# Fitting a minibinder to a thioesterase surface

An exposed strand edge beside a hydrophobic patch poses a double chemical problem. The edge offers backbone hydrogen bonds that demand precise alignment, while the patch offers nonpolar side chains that must be matched in shape. Here a 71-residue minibinder faces both on a thioesterase domain-containing protein from Pseudomonadota. All structures and effects below are computed, with outcomes judged by interface scores rather than experiments.

Target sequence: MANSFSENDILAKLNSHSPGFIKLLGGQIVAADLEARSCTFTFCVPLDFCHSGNIVQGGFVSAMLDAAMSHAVFSCDPSVERLSSLEITTRYESVTRGENLLTVTGWVRRMTRTIAFLEADIRSESAEILAVAHSVAKIGRKA

Starting binder: SRELRLRRKFDFKGKEVTATVRLYLDDETGKSVAQVTLESDSDFSEDDVKEIKKENLDFALNHFGRILRLQ

Structure prediction before any mutation:
Amino acid sequence: MANSFSENDILAKLNSHSPGFIKLLGGQIVAADLEARSCTFTFCVPLDFCHSGNIVQGGFVSAMLDAAMSHAVFSCDPSVERLSSLEITTRYESVTRGENLLTVTGWVRRMTRTIAFLEADIRSESAEILAVAHSVAKIGRKA
Amino acid sequence: SRELRLRRKFDFKGKEVTATVRLYLDDETGKSVAQVTLESDSDFSEDDVKEIKKENLDFALNHFGRILRLQ
């Protein structure tokens, strides 16, 4: 059953809760798949975060991947209060360009009570993989 | 257009169901539209389908509202 809402009701409210650095990078959440334990963002990165014209600086490429990985954990486990990254490894396979629509998906590879093992990729509009990452994070849970 | 999508599997009255909730902006009306799609090997009554769709819309809105507040 499809229900109509005004634009200011649901989507606007959800968008207002995005973390500040994600908004600055031009990011928004677009999907969660609880079976795959994944979370997907789109980003359209402002030129302020680019070098050599429109090439996204590598640190911000890693930040987008990290955002998707961390939100995959938050999505699949409501008891998680925070994550502390212990290791993030990024492989830059092709150039990531600003002002282009980027799709960034992160997922839980393995999760214990205290540790999350995470993976993510960034894809172009043609679905070409531009960069990949994996990470290990320490889990903080509500008491 | 902007879209939010959530997919999850659950049991309803002992029967397995996968629900996909799409929340998107209809460009012609300017309003948010919710679409709930169900997949199952089991049959459900019309009333059960209505209940499942309502519960999953509510779940999806709460789910995204929660995870977006964590920073």

The binder's first strand pairs with the target backbone at Val30, Ala32 and Leu34, while its helix lies against target residues including Leu14, Ile29 and Phe74. Each variant is made from the best design so far, called the reference, and compared with it.

## 1. What do Leu6Thr, Gln35Glu and Val36Ile do together?

These binder strand residues only graze the target: Leu6 at Ala32, Gln35 at Met1 and Ala2, and Val36 at Met1. Predicted affinity falls sharply. The replacements make similarly faint contacts, so the interface offers no clear explanation, and no single change can be blamed.

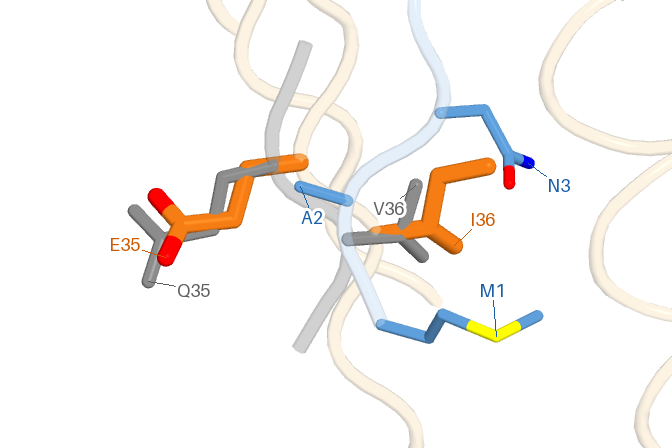
Val36Ile and Gln35Glu near target Met1, Ala2 and Asn3, with old side chains gray, new ones orange and target residues blue. In every panel, a dashed line is a polar contact in that particular model; only those that persist from model to model count as bonds in the text.

## 2. How does the helix respond to Leu68Met?

Binder Leu68 rests against target Leu14, His17 and Ile29. The variant scores about the same, so leucine stays. Methionine keeps Leu14 and Ile29 but not His17, and binder Leu23 loses target Leu11. A flexible nonpolar chain of similar size seems an adequate substitute.

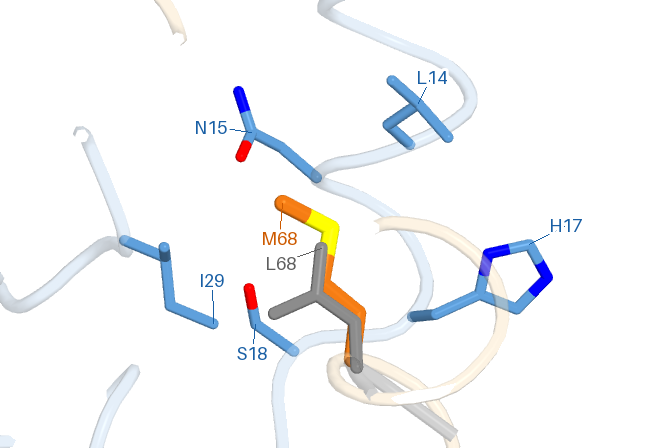
Leu68Met beside target Leu14, His17 and Ile29.

## 3. What follows from Phe64Ala?

Phe64 extends from the binder helix to target Leu14, Ile29, Ala31 and Ala32. The alanine variant is far less likely to bind, by the model, and cannot be placed reliably on the target. A methyl group probably leaves empty much of the hydrophobic space that the ring fills.

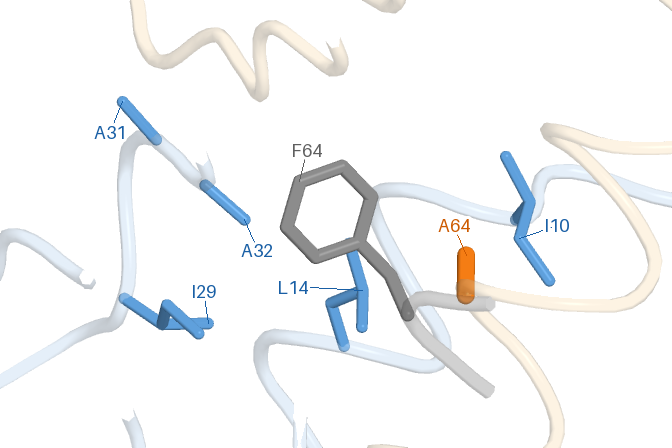
Phe64Ala with target Leu14, Ile29, Ala31 and Ala32.

## 4. What is the effect of His63Ser?

The neighboring binder residue, His63, contacts target Leu34 and Ser75 and hydrogen-bonds to the latter. This variant is predicted to bind far worse, and no dependable bound arrangement emerges. Serine can also form hydrogen bonds, but it is probably too short to reproduce the ring's reach and packing.

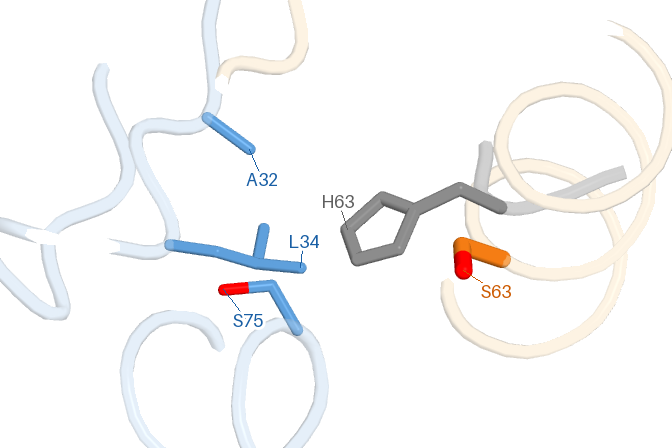
His63Ser near target Ala32, Leu34 and Ser75.

## 5. Does Val33Glu make a difference?

Val33, on the binder's third strand, only brushes target Asn3 and Ser4. Predicted affinity rises, and the variant becomes the reference.

Glu33 itself merely skims target Ala2. Elsewhere, binder Leu6 settles onto target Ala32 and Leu34, while some packing on target Leu11, Leu14 and His17 is lost and binder Arg69 approaches the like charge of target Lys13. The benefit may be indirect, arising from how the first strand sits.

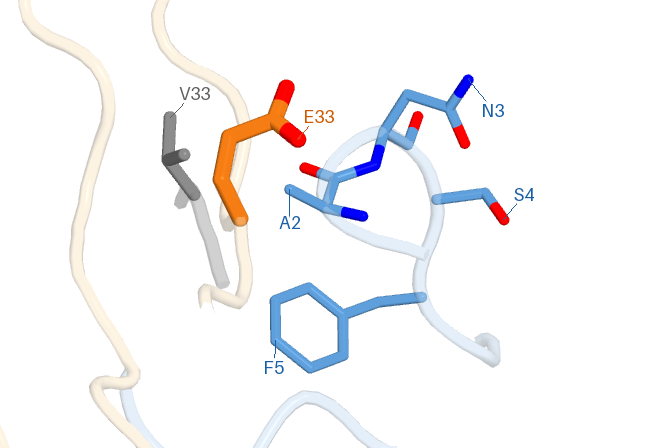
Val33Glu alongside target Ala2, Asn3, Ser4 and Phe5.

## 6. How does Lys9Arg fare opposite an acidic residue?

Lys9, on the binder's first strand, lies against target Glu35 and makes a backbone hydrogen bond to it. The variant is inferior by the score. Arginine keeps both interactions and adds a salt bridge to Glu35, but binder Leu6 loses target Ala32 and Leu34. The new charge pair may be worth less than that packing.

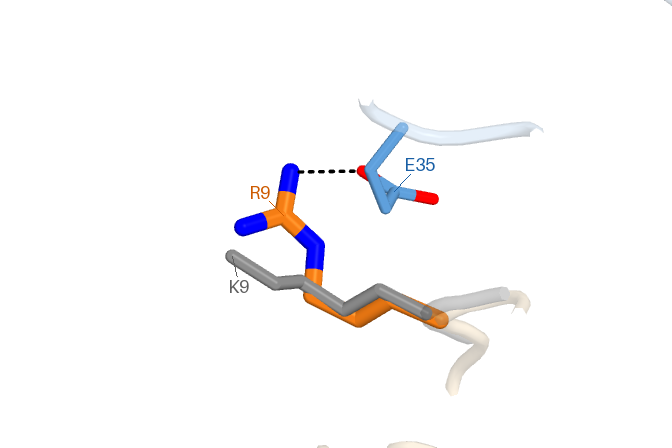
Lys9Arg opposite target Glu35.

## 7. What does moving a branch with Ile67Leu do?

In the reference, Ile67 of the binder helix contacts target Phe74 and Ser75. The change is predicted to stabilize the complex and is carried forward.

Leucine has the same partners. Binder Arg69 is no longer close to target Lys13, although binder Gln71 loses a hydrogen bond to target His71. Reduced repulsion may contribute, as may leucine's greater preference for helices.

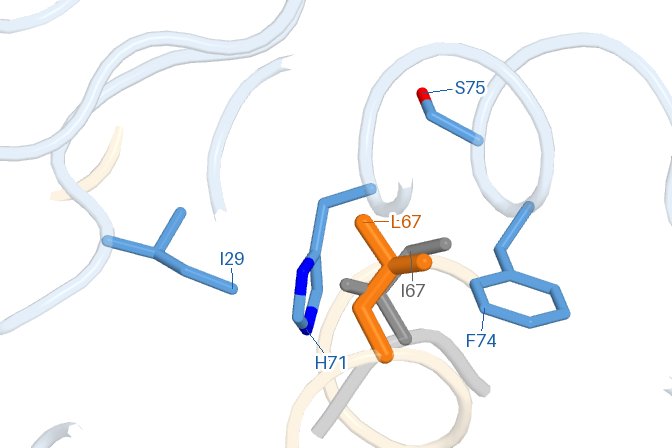
Ile67Leu among target Ile29, His71, Phe74 and Ser75.

## 8. What happens with Gly65Trp?

Gly65, in the binder helix, has only glancing contact with target Leu14. Predicted affinity falls. Tryptophan reaches target Lys13 and Leu14, and the helix gains packing on target Leu11 and Ile29. However, binder Leu6 loses target Ala32 and Leu34, and binder Arg2 loses a hydrogen bond to target Asn15. Accommodating the large ring seems to come at the strand's expense.

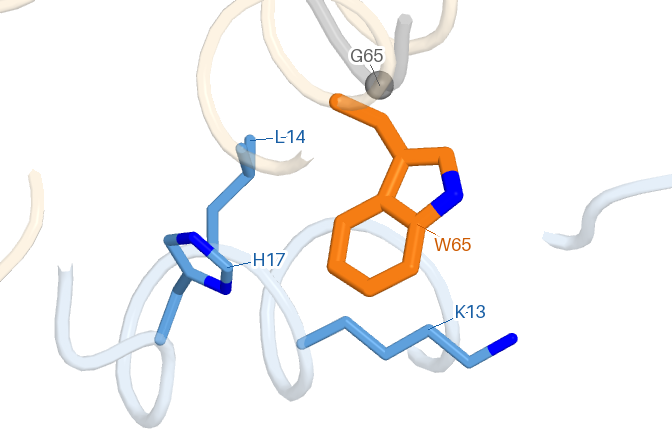
Gly65Trp next to target Lys13, Leu14 and His17.

## 9. How do Ser32Leu, Glu33Arg and Leu70Phe combine?

On the binder's third strand, Ser32 contacts target Glu7 and Leu11 and hydrogen-bonds to the Leu11 backbone, while Glu33 grazes target Phe5. Leu70, in the binder helix, meets target Phe74. The combination is predicted to bind better and becomes the reference.

The binder shifts. Its Leu32 covers target Glu7, Ile10 and Leu11, its Phe70 lies against Phe74, and its Arg33 has no steady partner. Binder Leu67 adds target Ile29 and His71, and binder Leu68 adds Ile10, while binder Leu4 and Phe64 lose Val30 and Ile29, respectively. Nonpolar coverage and aromatic pairing are plausible reasons, but the contributions cannot be separated.

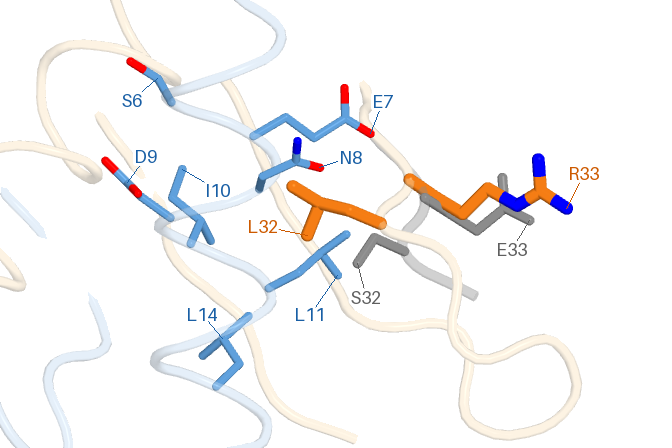
Ser32Leu and Glu33Arg near target Glu7, Ile10 and Leu11.

## 10. Where do Leu4Glu, Asp58Asn and Phe70Leu lead?

Leu4, on the binder's first strand, sits against target Ile29. In the binder helix, Asp58 brushes target Met1 and Ala2, and Phe70 contacts target Phe74. The variant is far inferior by the score, and its placement is uncertain. A charge beside nonpolar Ile29 is a reasonable suspect, though either of the other changes could contribute.

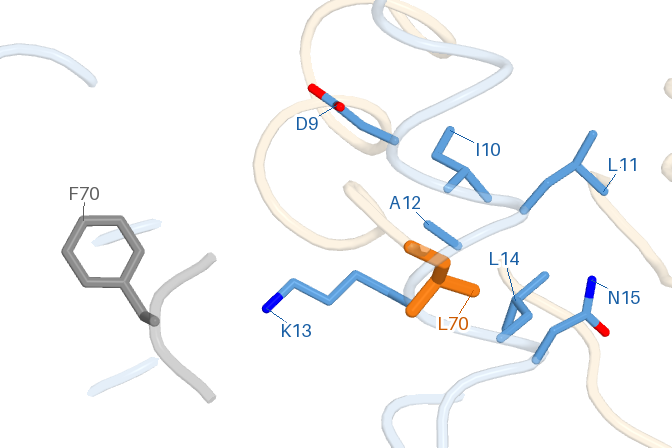
Phe70Leu, with the variant laid onto the reference pose and target residues Asp9 through Asn15 drawn.

## 11. What comes of Arg7Met, Leu23Val and Gln71Met?

Binder Arg7 pairs its backbone with target Ala32 and Leu34 and forms a salt bridge with target Asp33. Leu23, on the binder's second strand, skims target Ile10, and the terminal Gln71 rests on target His71. Predicted affinity falls steeply, leaving no trustworthy picture of the complex. Methionine cannot form the salt bridge, which may matter, but that change is not tested alone.

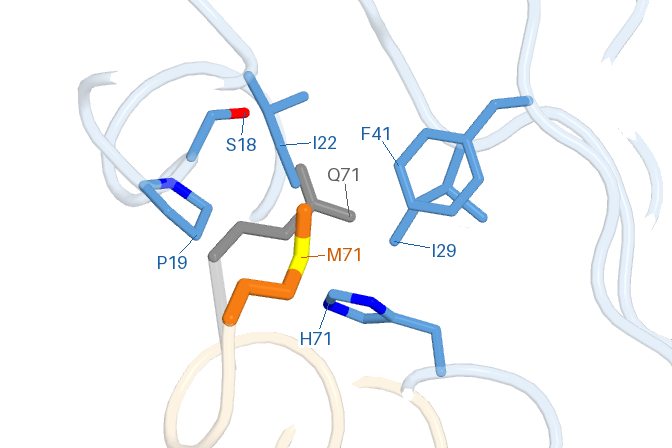
Gln71Met with target Pro19, Ile22, Phe41 and His71.

## 12. What does moving a branch with Leu68Ile do?

Binder Leu68 now contacts target Ile10 and Lys13. The change is predicted to destabilize the complex. Isoleucine keeps only Lys13, although binder Leu4 gains target Val30 and binder Leu25 gains target Leu11. Since methionine is tolerated here in the starting design, the difficulty may be branching next to the backbone, which alters reach and suits helices less well.

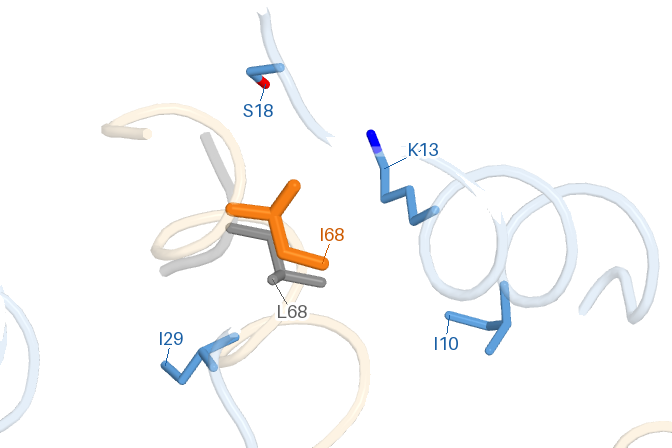
Leu68Ile beside target Ile10, Lys13 and Ile29.

## 13. How do Arg2Glu, Leu23Ile and Arg66His play out?

Arg2, in the binder's opening loop, touches target Leu14, hydrogen-bonds to Gln28 and sits near the like charge of Lys23. Binder Leu23 grazes target Ile10. From the helix, Arg66 hydrogen-bonds to the target backbone at Phe74 and Ser75 and leans on Pro78. The variant is much less likely to bind, by the model.

Glu2 and Ile23 have no lasting target contacts, and His66 only brushes Phe74 and Pro78. The lost arginine hydrogen bonds may outweigh gains elsewhere, including a backbone hydrogen bond from binder Ser1 to target Gln28.

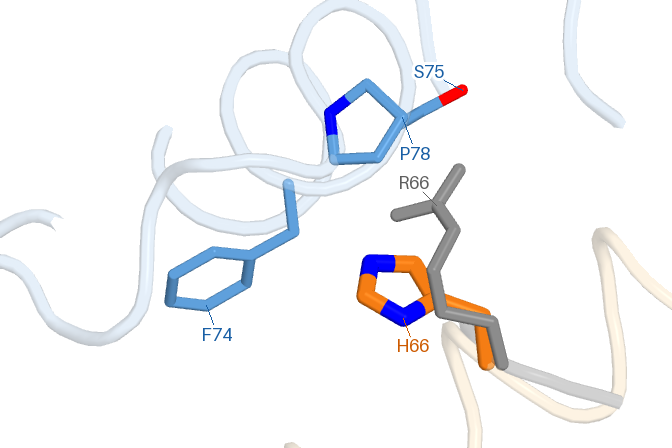
Arg66His near target Phe74, Ser75 and Pro78.

## 14. What is the joint effect of Glu3Pro, Arg5Ile and Phe70Gly?

On the binder's first strand, Glu3 lightly touches target Ile29 and Val30, while Arg5 pairs with the target backbone at Val30 and Ala32 and contacts Ala31. Binder Phe70 meets target Phe74. The variant is predicted to bind far worse.

Ile5 preserves the pairing and Pro3 grazes Val30, but Gly70 loses its partner and the binder shifts. Removing the ring could be costly, as could placing proline in a strand or glycine in a helix.

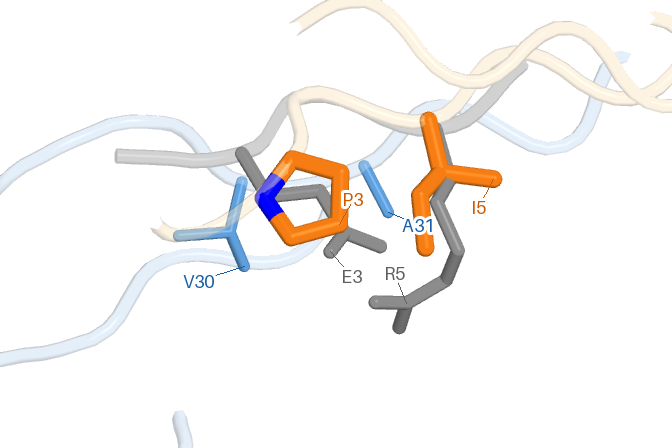
Arg5Ile and Glu3Pro across from target Val30 and Ala31.

## 15. What do Leu23Lys, Leu25Trp and Phe70Ala bring?

On the binder's second strand, Leu23 skims target Ile10, and Leu25 skims target Leu11 and Asn15. Binder Phe70 rests on target Phe74. Predicted affinity falls a long way.

Lys23 remains marginal, Trp25 reaches target Asn8, and Ala70 still contacts Phe74. The binder moves, gaining contacts through Ser1 and Leu4 while its Leu32 and Leu68 both leave target Ile10. Poorer coverage of that nonpolar residue may be part of the combined cost.

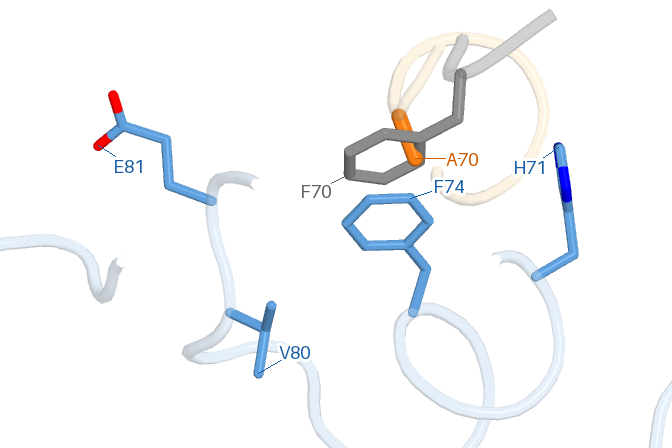
Phe70Ala with target His71, Phe74, Val80 and Glu81.

## 16. How does the strand respond to Arg5His?

Binder Arg5 contacts target Ala31 between its backbone hydrogen bonds to Val30 and Ala32. Predicted affinity is essentially unchanged, and arginine stays. Histidine retains all these interactions, suggesting that this position works mainly through its backbone.

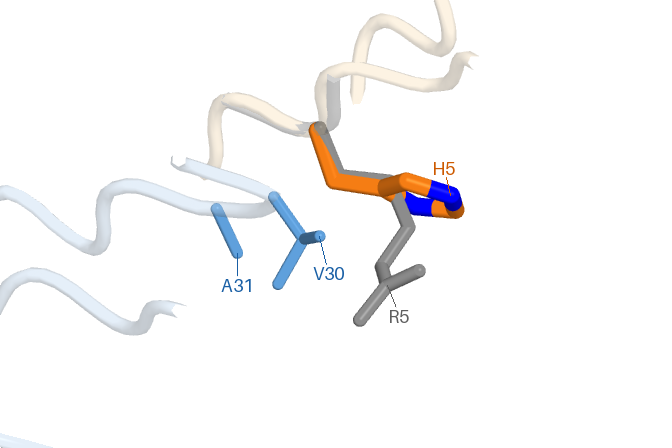
Arg5His beside target Val30 and Ala31.

## 17. How does Lys9Arg fare in the current reference?

Binder Lys9 still lies against target Glu35 and makes a backbone hydrogen bond to it. This time the variant is about level by the score, and lysine is retained. Arginine keeps those interactions, with neither the salt bridge nor the loss of binder Leu6 packing seen in variant 6. Its effect apparently depends on the surrounding design.

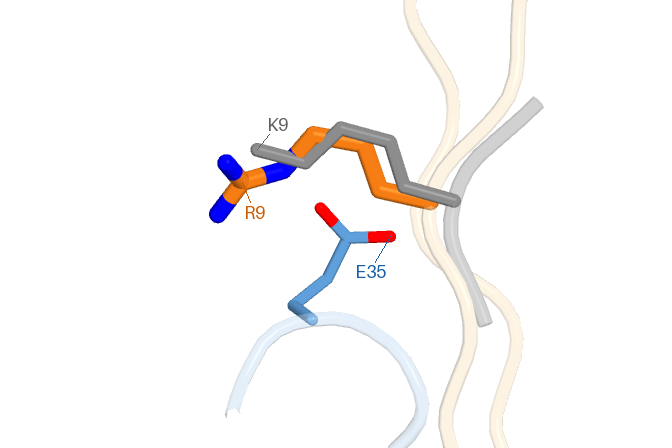
Lys9Arg next to target Glu35.

## The resulting design and what the target asks for

The best design overall is variant 9, which differs from the start by Ser32Leu, Val33Arg, Ile67Leu and Leu70Phe. It is predicted to bind far better than the starting binder, and its interface is modeled with confidence.

Final binder: SRELRLRRKFDFKGKEVTATVRLYLDDETGKLRAQVTLESDSDFSEDDVKEIKKENLDFALNHFGRLLRFQ

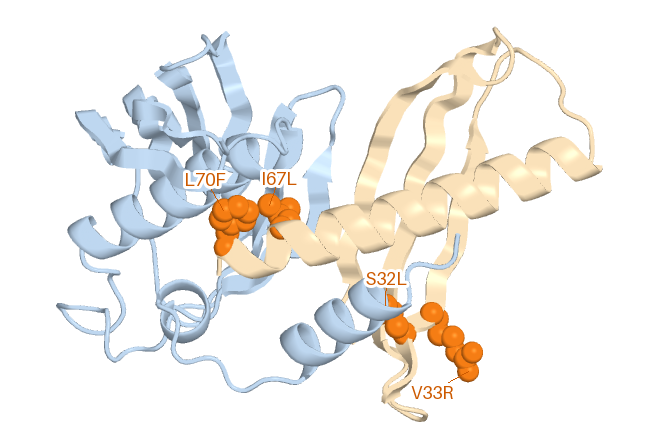
The final complex, with the target pale blue, the binder pale orange and side chains that differ from the start as orange spheres.

The predictions favor a binder strand aligned with the target's edge through the backbones of positions 5, 7 and 9. Position 5 accepts histidine as well as arginine, while Arg7 supplies a positive charge opposite target Asp33. Binder Leu4 and Leu6 add nonpolar packing, and losing the Leu6 contacts accompanies lower predicted affinity even when new interactions appear elsewhere.

On the binder helix, single changes give the clearest support to a large hydrophobic ring at 64, a histidine that both packs and hydrogen-bonds at 63, and leucine over isoleucine at 67 and 68. Grouped changes more tentatively favor binder Leu32 over target Ile10 and Leu11, binder Arg66 reaching the target backbone, and binder Phe70 against target Phe74. The predictions argue against shrinking positions 63 or 64 or putting a bulky ring at 65 and, less certainly, against a charge at 4, proline in the pairing strand or a very small residue at 70.